# An antibody Fv against a Leptolyngbya TPR repeat-containing protein

The binder covered a mostly helical surface of a TPR repeat-containing protein from Leptolyngbya, where nonpolar side chains lay among charged and amide groups. All structures and binding outcomes described here came from prediction, and none was measured.

Target sequence, possibly a single domain: MNRLEQGCECCQQGEFLTAIAHFDQAIQADPTCATAWNYRGNALSGLKRYAEALRDYDQAVFLKPDYHAAWFNRGAMLTEMAAYGNAIASYDRAIQHKPDPVYLHARASIGIKQQLIFT

Starting design: VH: QVQLQESGPGLVAPSQSLSITCTVSGFSLTDYDVNWVRQPPGKGLEWLGMIWWNGNTYYNSALKSRLSISKDNSKSQVFLKMNSLHTDDTARYYCARIQDDALLYWGQGTTLTVSS VL: DIVLTQSPASLSASVGETVTITCRASGNIEIELAWYQQKQGKSPQLLVYYASFLEDGVPSRFSGSGSGTQYSLKINSLQPDDFGSYYCQHNIYYLYTFGGGTKLEIK

Co-folded model of the target and the binder:
Amino acid sequence: MNRLEQGCECCQQGEFLTAIAHFDQAIQADPTCATAWNYRGNALSGLKRYAEALRDYDQAVFLKPDYHAAWFNRGAMLTEMAAYGNAIASYDRAIQHKPDPVYLHARASIGIKQQLIFT
Amino acid sequence: QVQLQESGPGLVAPSQSLSITCTVSGFSLTDYDVNWVRQPPGKGLEWLGMIWWNGNTYYNSALKSRLSISKDNSKSQVFLKMNSLHTDDTARYYCARIQDDALLYWGQGTTLTVSS
Amino acid sequence: DIVLTQSPASLSASVGETVTITCRASGNIEIELAWYQQKQGKSPQLLVYYASFLEDGVPSRFSGSGSGTQYSLKINSLQPDDFGSYYCQHNIYYLYTFGGGTKLEIK
Repeated sequence: MNRLEQGCECCQQGEFLTAIAHFDQAIQADPTCATAWNYRGNALSGLKRYAEALRDYDQAVFLKPDYHAAWFNRGAMLTEMAAYGNAIASYDRAIQHKPDPVYLHARASIGIKQQLIFT
Repeated sequence: QVQLQESGPGLVAPSQSLSITCTVSGFSLTDYDVNWVRQPPGKGLEWLGMIWWNGNTYYNSALKSRLSISKDNSKSQVFLKMNSLHTDDTARYYCARIQDDALLYWGQGTTLTVSS
Repeated sequence: DIVLTQSPASLSASVGETVTITCRASGNIEIELAWYQQKQGKSPQLLVYYASFLEDGVPSRFSGSGSGTQYSLKINSLQPDDFGSYYCQHNIYYLYTFGGGTKLEIK
């Protein structure tokens, strides 16, 4: 019975409320598990509950400051919000901890979106 | 409990330098950025600059040539230094920390008077 | 650098009234805009972040809206505790900028 695996499968199927229930139980069992907070952030972002998602991602990086995937997911959520300036800031923190090609591509794609908005 | 407290000299003569200390508790300076904001008497808020968790600094472009922000992570202290003071630098000086991508936690501020 | 222009600079209103304060940005700031309340002799207090997200503990009679270059803070049914100064702030990566402020006074 792995609550994280069950929650992740629910997220992949778009069942975000069910995913949150699994992640809630994982957090209750271990509130220091940065992964659980990051995954609940993803599920909340999927529901467009952005204020709650932001706090969950921030809890994940509070528990694990070098958690580059959480910084990246935070940036992806901010991109969906069209908060491009702070999305870049989150991506840059992810890249500083791991210069992953996926992170670099996501960051570069924001520059294109901002240029199109200004035309 | 996140707390910030500013301390400084109170009164300084023109052309002298300012040093203000922000002492923080309830969080680590290795994980969070700290901002400096000032407010002249009867006037609005002015952002001065920030120091990031990794030590990078950013400044208000109008004041950059006179400002220096540094920190001591082990002492939980952030330092604001300003050179070549004018009477226009008379203000209440605050340090603040980001939460929710905004300045949620503020110190009480400390007053600096620049007077002959 | 982005300039934030608040209007009005001052406003008189009575308890129970509804008021709107505006903040105009000189360039697109997406939704990266916060609102602060400052009472006489006190530190600023965060009200709204990301243009419309209400900070915990802030009464629901406060609401923020806007995007791009135009933003508003609305205060429904003014209470005595709501009188003071209000500031918008752009807080994009590397740079923070405050608006000039709006002083809300009792009529």

Numbering is sequential along each chain. Binder residues are marked HC (heavy chain) or LC (light chain), and unmarked residues belong to the target. Each candidate was made from, and compared with, the incumbent, the best design up to that point.

## HC D33Q

HC Asp33, in CDR-H1, had no steady target contact. With glutamine there, the predicted hold on the target loosened greatly, and the mutation was dropped. No reliable pose emerged. The contacts did not explain this, although the carboxylate may have attracted nearby Arg93.

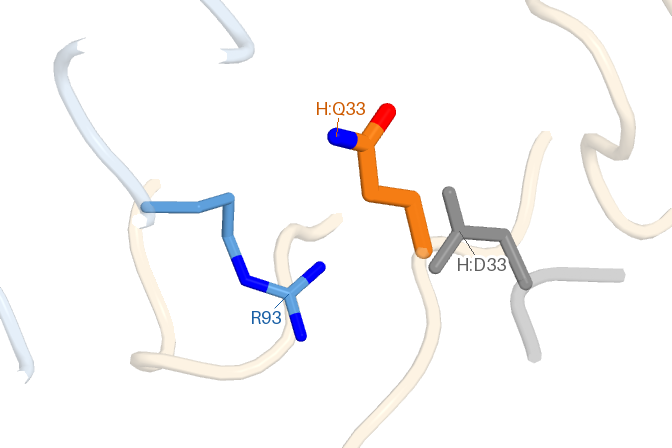
HC D33Q near Arg93, with the old side chain gray, the new one orange and target residues blue. Each close-up shows one of several predicted models, with close polar atoms joined by dashes; some don't hold up in repeat predictions, and the text doesn't count them.

## LC F53H

LC Phe53, in CDR-L2, packed against the target's Tyr50, Ala51 and Met81. When the binder took on histidine, its modelled engagement was severely impaired, and the incumbent stayed. The complex could not be placed with confidence. A smaller, polar ring probably suited this hydrophobic patch poorly.

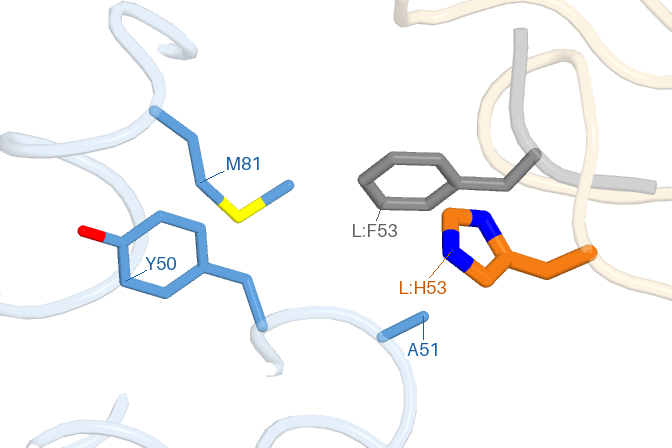
LC F53H with target Tyr50, Ala51 and Met81.

## HC D33N

HC Asp33, which lacked a steady partner, became asparagine. The change seemed to hurt predicted binding badly and was discarded. Again no dependable pose was found. Asparagine nearly matches aspartate in shape, so charge was the likelier cause than size.

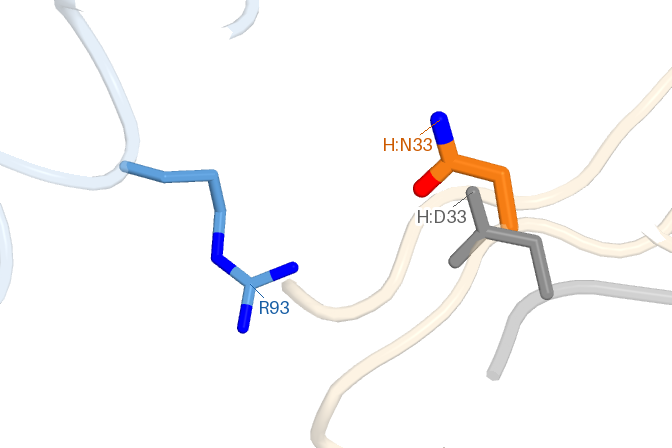
HC D33N near Arg93.

## HC D101T and LC Y49E

HC Asp101, in CDR-H3, formed a salt bridge with Arg74, and framework residue LC Tyr49 hydrogen-bonded to Arg55. The mutations left a much weaker predicted binder and were not kept. The pose was uncertain. Losing either the charge pair or the aromatic ring could have been responsible.

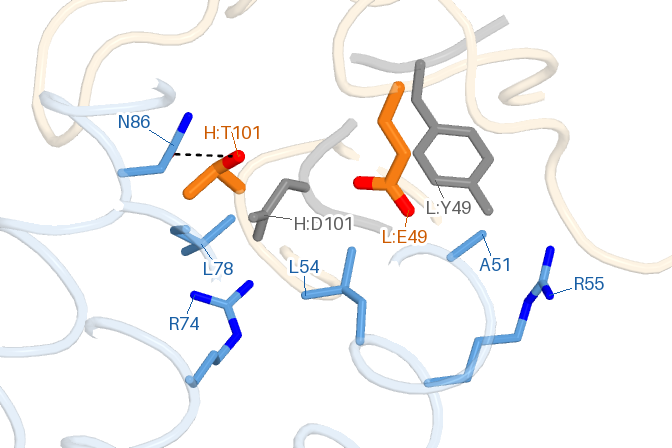
HC D101T and LC Y49E with Leu54, Arg55, Arg74 and Asn86.

## HC D31S and LC E30N

HC Asp31, in CDR-H1, rested on Pro65, while LC Glu30, in CDR-L1, lay against Tyr84 and hydrogen-bonded to Gln114. With both mutations, predicted affinity increased, and this candidate became the incumbent.

HC Ser31 still met Pro65 and added a backbone hydrogen bond to Arg93. LC Asn30 only grazed Ala82, Ala83 and Tyr84, and LC Glu32 stopped packing on Asn86. The new bond or the reduced negative charge may have helped, but neither mutation was tested alone.

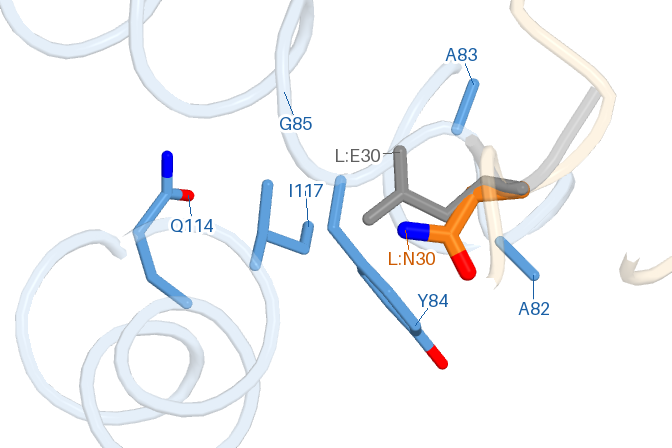
LC E30N with Ala82, Ala83, Tyr84 and Gln114.

## HC G26S with LC I31Q, F53N and Y94K

HC Gly26 brushed Phe62, LC Ile31 lay on Met81, LC Phe53 covered its hydrophobic patch, and LC Tyr94 had no steady contact. With all four mutated, the predicted hold loosened sharply, and the incumbent stood.

The binder adopted a different pose, with HC Ser26 grazing Phe118, LC Asn53 grazing Gln96, and LC Gln31 and Lys94 finding no partner. Making both groups beside Met81 polar plausibly removed an anchor.

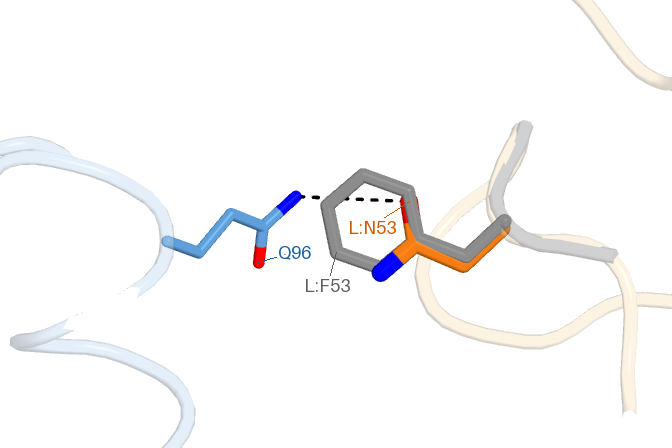
LC F53N with Gln96, the old binder superposed on the new pose.

## LC Y49I

LC Tyr49 hydrogen-bonded to Arg55. Once the binder carried isoleucine, its computed engagement was impaired, so tyrosine was retained. LC Ile49 scarcely reached Leu54, and LC Tyr50 lost its own packing there. The ring may have supported its neighbour as well as presenting a hydroxyl to the target.

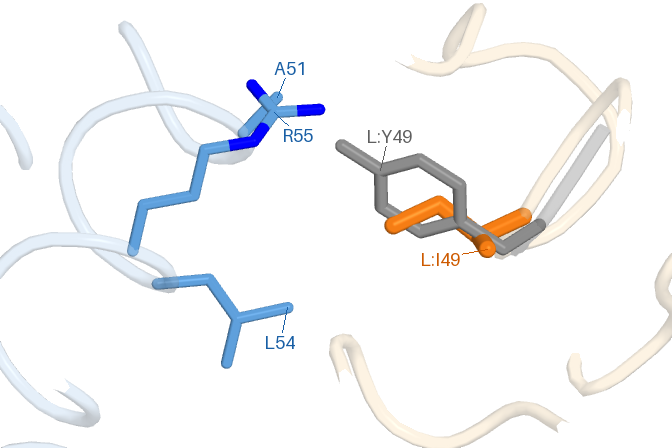
LC Y49I with Ala51, Leu54 and Arg55.

## LC N30M, Y49D, F53Y and E55Q

LC Asn30 skimmed Ala82 to Tyr84, LC Tyr49 bonded to Arg55, LC Phe53 sat on its patch, and LC Glu55 grazed Arg55. Together the changes appeared very harmful to predicted binding and were rejected. No trustworthy pose resulted. Two positions already sensitive to single mutations had been altered, so the cause could not be assigned.

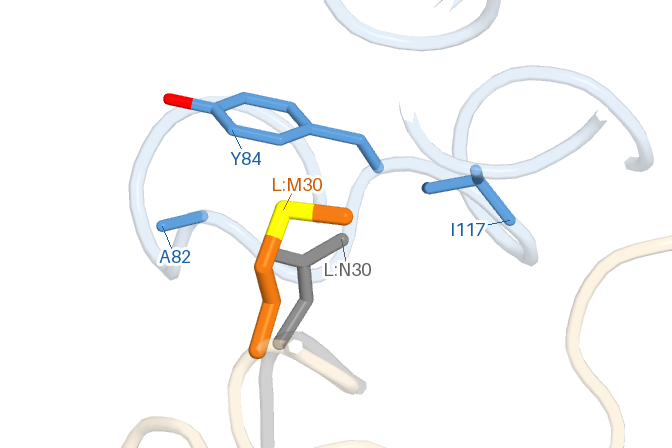
LC N30M with Ala82, Tyr84 and Ile117, the variant superposed on the earlier pose.

## HC D101N with LC F53L, E55V and Y94F

HC Asp101 paired with Arg74 and packed on Asn86, and LC Phe53 covered its patch. LC Glu55 grazed Arg55, while LC Tyr94 had no steady partner. The mutations produced a far weaker predicted binder, which was set aside. Its placement was unreliable. Neutralizing the aspartate and removing the LC Phe53 ring were both plausible causes.

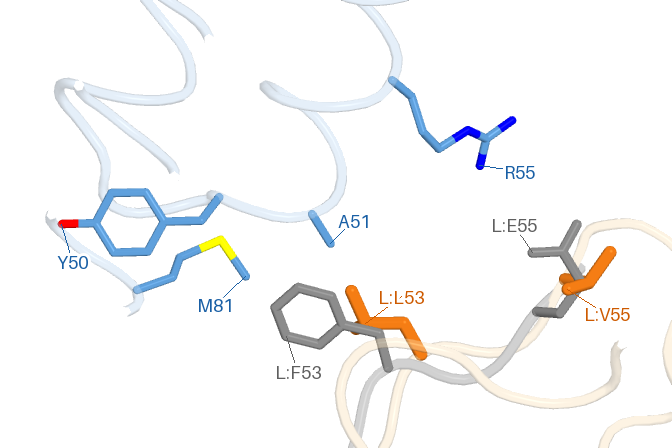
LC F53L and E55V with target Tyr50, Ala51, Arg55 and Met81.

## HC W53F and D100I with LC E55A and L95T

HC Trp53, in CDR-H2, packed on Arg93. HC Asp100, in CDR-H3, bridged to Arg55 but sat close to the like-charged Asp58. LC Glu55 grazed Arg55, and LC Leu95 had no steady contact. With these mutations, predicted affinity rose, and all four were carried forward.

HC Phe53 lay against Arg93 and Gln96, and HC Asp33 gained a salt bridge to Arg93. HC Ile100 packed on Leu54 and hydrogen-bonded through its backbone to Asp58. Neither new LC residue engaged the target. Trading repulsion for hydrophobic packing may have outweighed the lost Arg55 bridge, though no mutation was isolated.

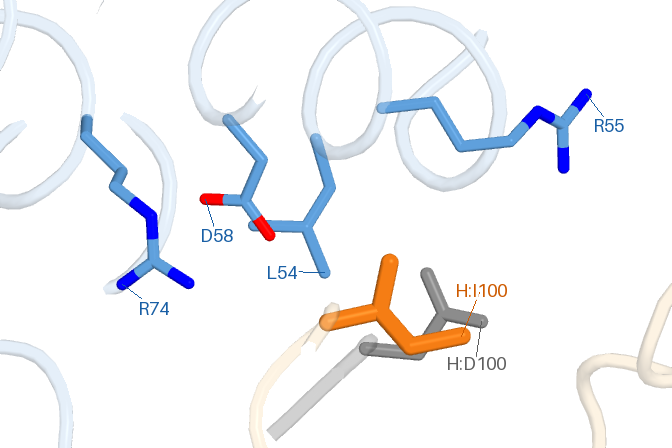
HC D100I with Leu54, Arg55, Asp58 and Arg74.

## HC G26Q, D33N and F53S with LC I92V

HC Gly26 brushed Phe62, HC Asp33 paired with Arg93, HC Phe53 lay on Arg93 and Gln96, and LC Ile92 met Gly85 and Asn86. With the set present, the modelled hold loosened, and the incumbent remained.

HC Asn33 and Ser53 only skimmed Arg93, HC Gln26 had no partner, and LC Val92 kept Gly85 alone. LC Asn28 gained packing on Phe118. Losing both charge and ring around Arg93 was a likely reason for the decline.

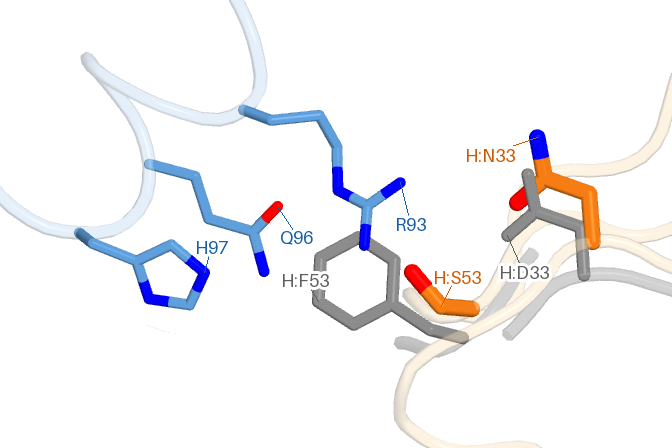
HC F53S and D33N with Arg93, Gln96 and His97.

## HC G26L

HC Gly26, in CDR-H1, made only glancing contact with Phe62. When the binder took on leucine, predicted engagement was essentially preserved, and the mutation was not adopted. Leucine reached Phe62 no better, suggesting a position too peripheral for bulk to help.

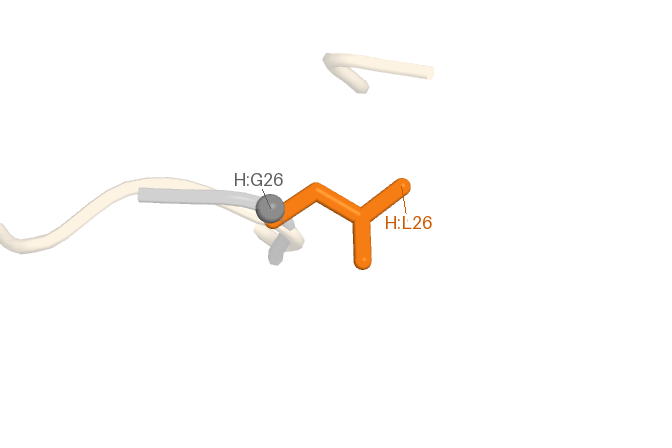
HC G26L, with no target residue close enough to draw.

## HC I98V and A102L with LC I92G and Y93N

HC Ile98 and Ala102 had no steady contacts. In CDR-L3, LC Ile92 met Gly85 and Asn86, and LC Tyr93 packed on Ala89. The changes seemed to do little to predicted binding and were not retained.

Of the new residues, only LC Gly92 even grazed the target, at Gly85. HC Asn54 bonded to Gln96, LC Asn91 bonded to Asn86, and LC Tyr94 reached Ala89. Meanwhile HC Tyr32 lost its packing on Phe62, as did HC Ile100 and LC Tyr49 on Leu54. Gains and losses may have cancelled.

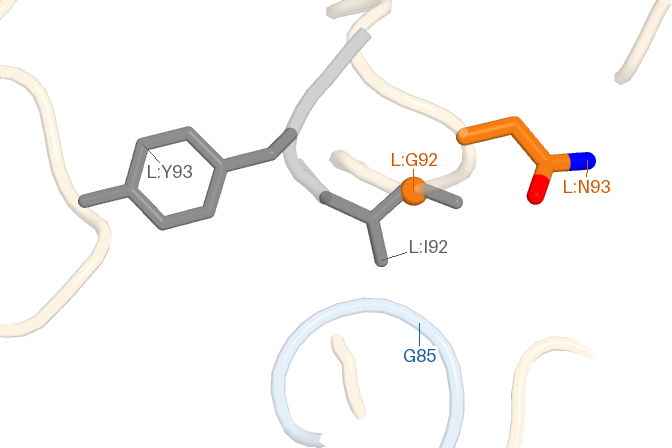
LC Y93N and I92G with Gly85, the old binder superposed on the new pose.

## HC D101S

HC Asp101 formed a salt bridge with Arg74 and packed on Asn86. Serine left a much weaker predicted binder, so aspartate stayed. HC Ser101 hydrogen-bonded to both residues, but LC Tyr50 lost its bond to Asn86 and LC Ile92 its packing on Gly85. Neutral hydrogen bonds apparently could not replace the charge pair, consistent with the earlier threonine and asparagine candidates.

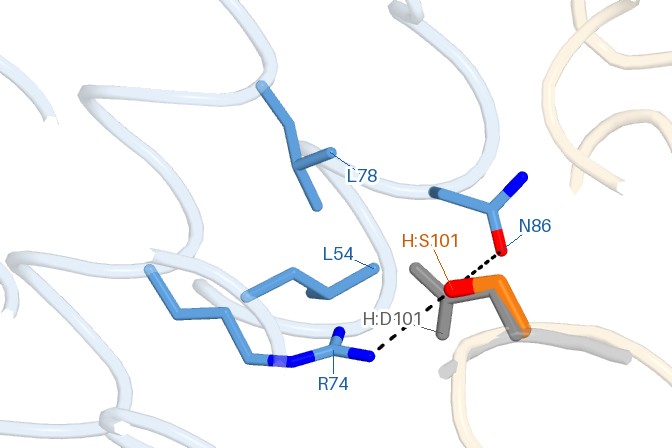
HC D101S with Leu54, Arg74, Leu78 and Asn86.

## LC N28E

LC Asn28, in CDR-L1, lightly touched Ile117. With glutamate, predicted affinity stayed about level, and the incumbent was kept. LC Glu28 had no steady contact, as might be expected at the rim. The distant bridge from HC Asp33 to Arg93 also disappeared, without an evident cause or cost.

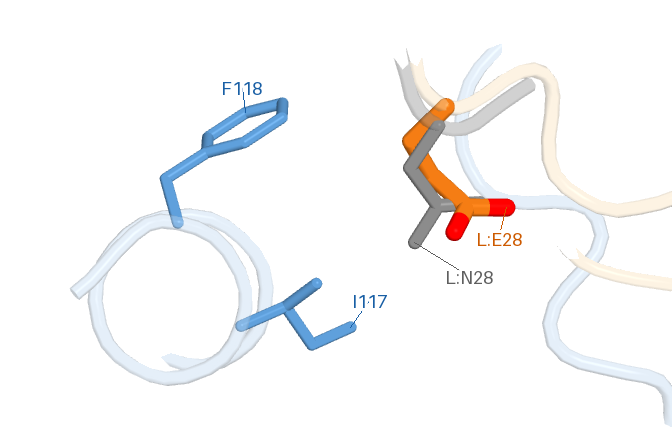
LC N28E with Ile117 and Phe118.

## LC Y50R

LC Tyr50, in CDR-L2, packed against Leu54, Leu78, Met81 and Ala83 and hydrogen-bonded to Asn86. With arginine present, the predicted hold loosened, and the mutation was rejected.

LC Arg50 kept Leu54 and bridged to Asp58, but approached the like-charged Arg74. HC Ile100 lost its contacts with Leu54 and Asp58. HC Tyr32 traded packing on Phe62 for a bond to its backbone and contact with Pro65, and HC Asn54 bonded to Gln96. These gains probably could not repay the vacated hydrophobic surface and added repulsion.

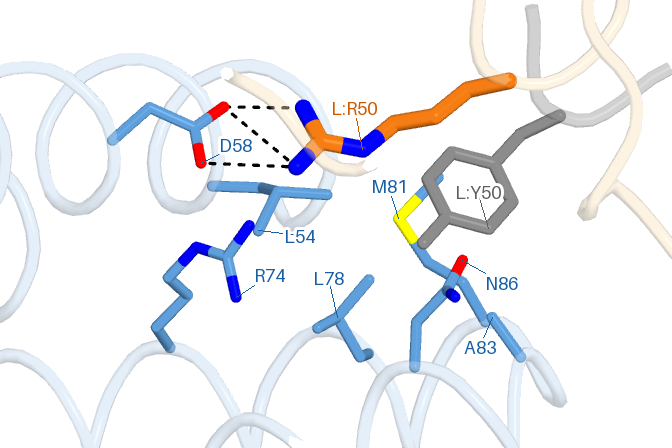
LC Y50R with Leu54, Asp58, Arg74, Leu78, Met81 and Asn86.

## LC Y93N

LC Tyr93 packed on Ala89. When the binder took on asparagine here alone, predicted engagement was enhanced, and the candidate became the incumbent.

LC Asn93 had no steady contact, but LC Tyr94 took over Ala89. LC Asn91 bonded to Asn86 through its side chain instead of its backbone, and LC Ile92 left Gly85. The benefit was probably indirect, through repositioning of CDR-L3, and may previously have been masked by the accompanying mutations.

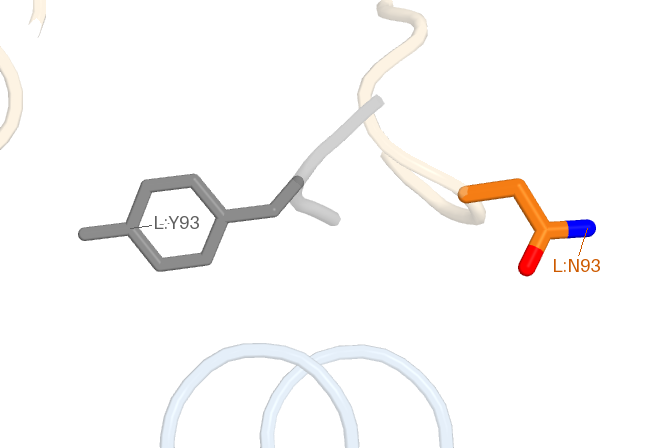
LC Y93N, the old binder superposed on the new pose, with no target residue close enough to draw.

## The resulting design

The best design carried HC D31S, W53F and D100I with LC E30N, E55A, Y93N and L95T. It had a confidently modelled interface and was predicted to bind far better than the start.

Final design: VH: QVQLQESGPGLVAPSQSLSITCTVSGFSLTSYDVNWVRQPPGKGLEWLGMIWFNGNTYYNSALKSRLSISKDNSKSQVFLKMNSLHTDDTARYYCARIQIDALLYWGQGTTLTVSS VL: DIVLTQSPASLSASVGETVTITCRASGNINIELAWYQQKQGKSPQLLVYYASFLADGVPSRFSGSGSGTQYSLKINSLQPDDFGSYYCQHNINYTYTFGGGTKLEIK

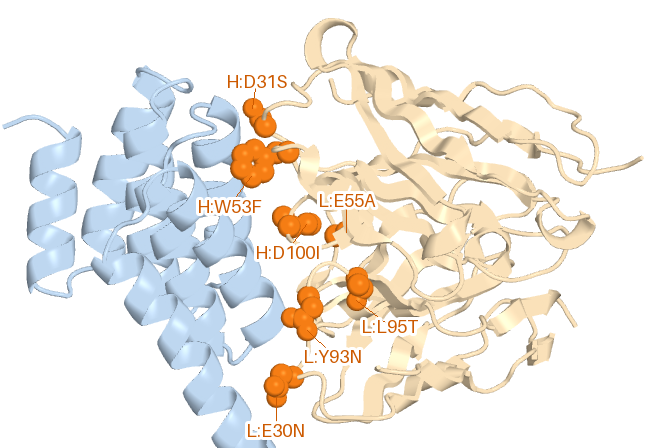
The final complex, with the target pale blue, the binder pale orange and side chains differing from the start as orange spheres.

## What this target asked of a binder

The predictions favored aromatic cover for the hydrophobic surface around Leu54, Leu78 and Met81, supplied by LC Tyr49, Tyr50 and Phe53. They also favored aspartate at HC 101, facing Arg74, and at HC 33, near Arg93, although the latter bridge was intermittent. With less certainty, since the mutations came together, they favored isoleucine at HC 100, beside Leu54 and Asp58, and phenylalanine at HC 53, against Arg93, Gln96 and His97.

Asn86 was hydrogen-bonded by LC Tyr50, Asn91 and Glu32, the last two never mutated. Asparagine was preferred to tyrosine at LC 93, with LC Tyr94 packing on Ala89 and bonding to Asp92. Rim positions HC 26 and LC 28 offered no predicted gain. The models argued against neutralizing either key aspartate, replacing the hydrophobic cover with polar groups, or bringing positive charge close to Arg74.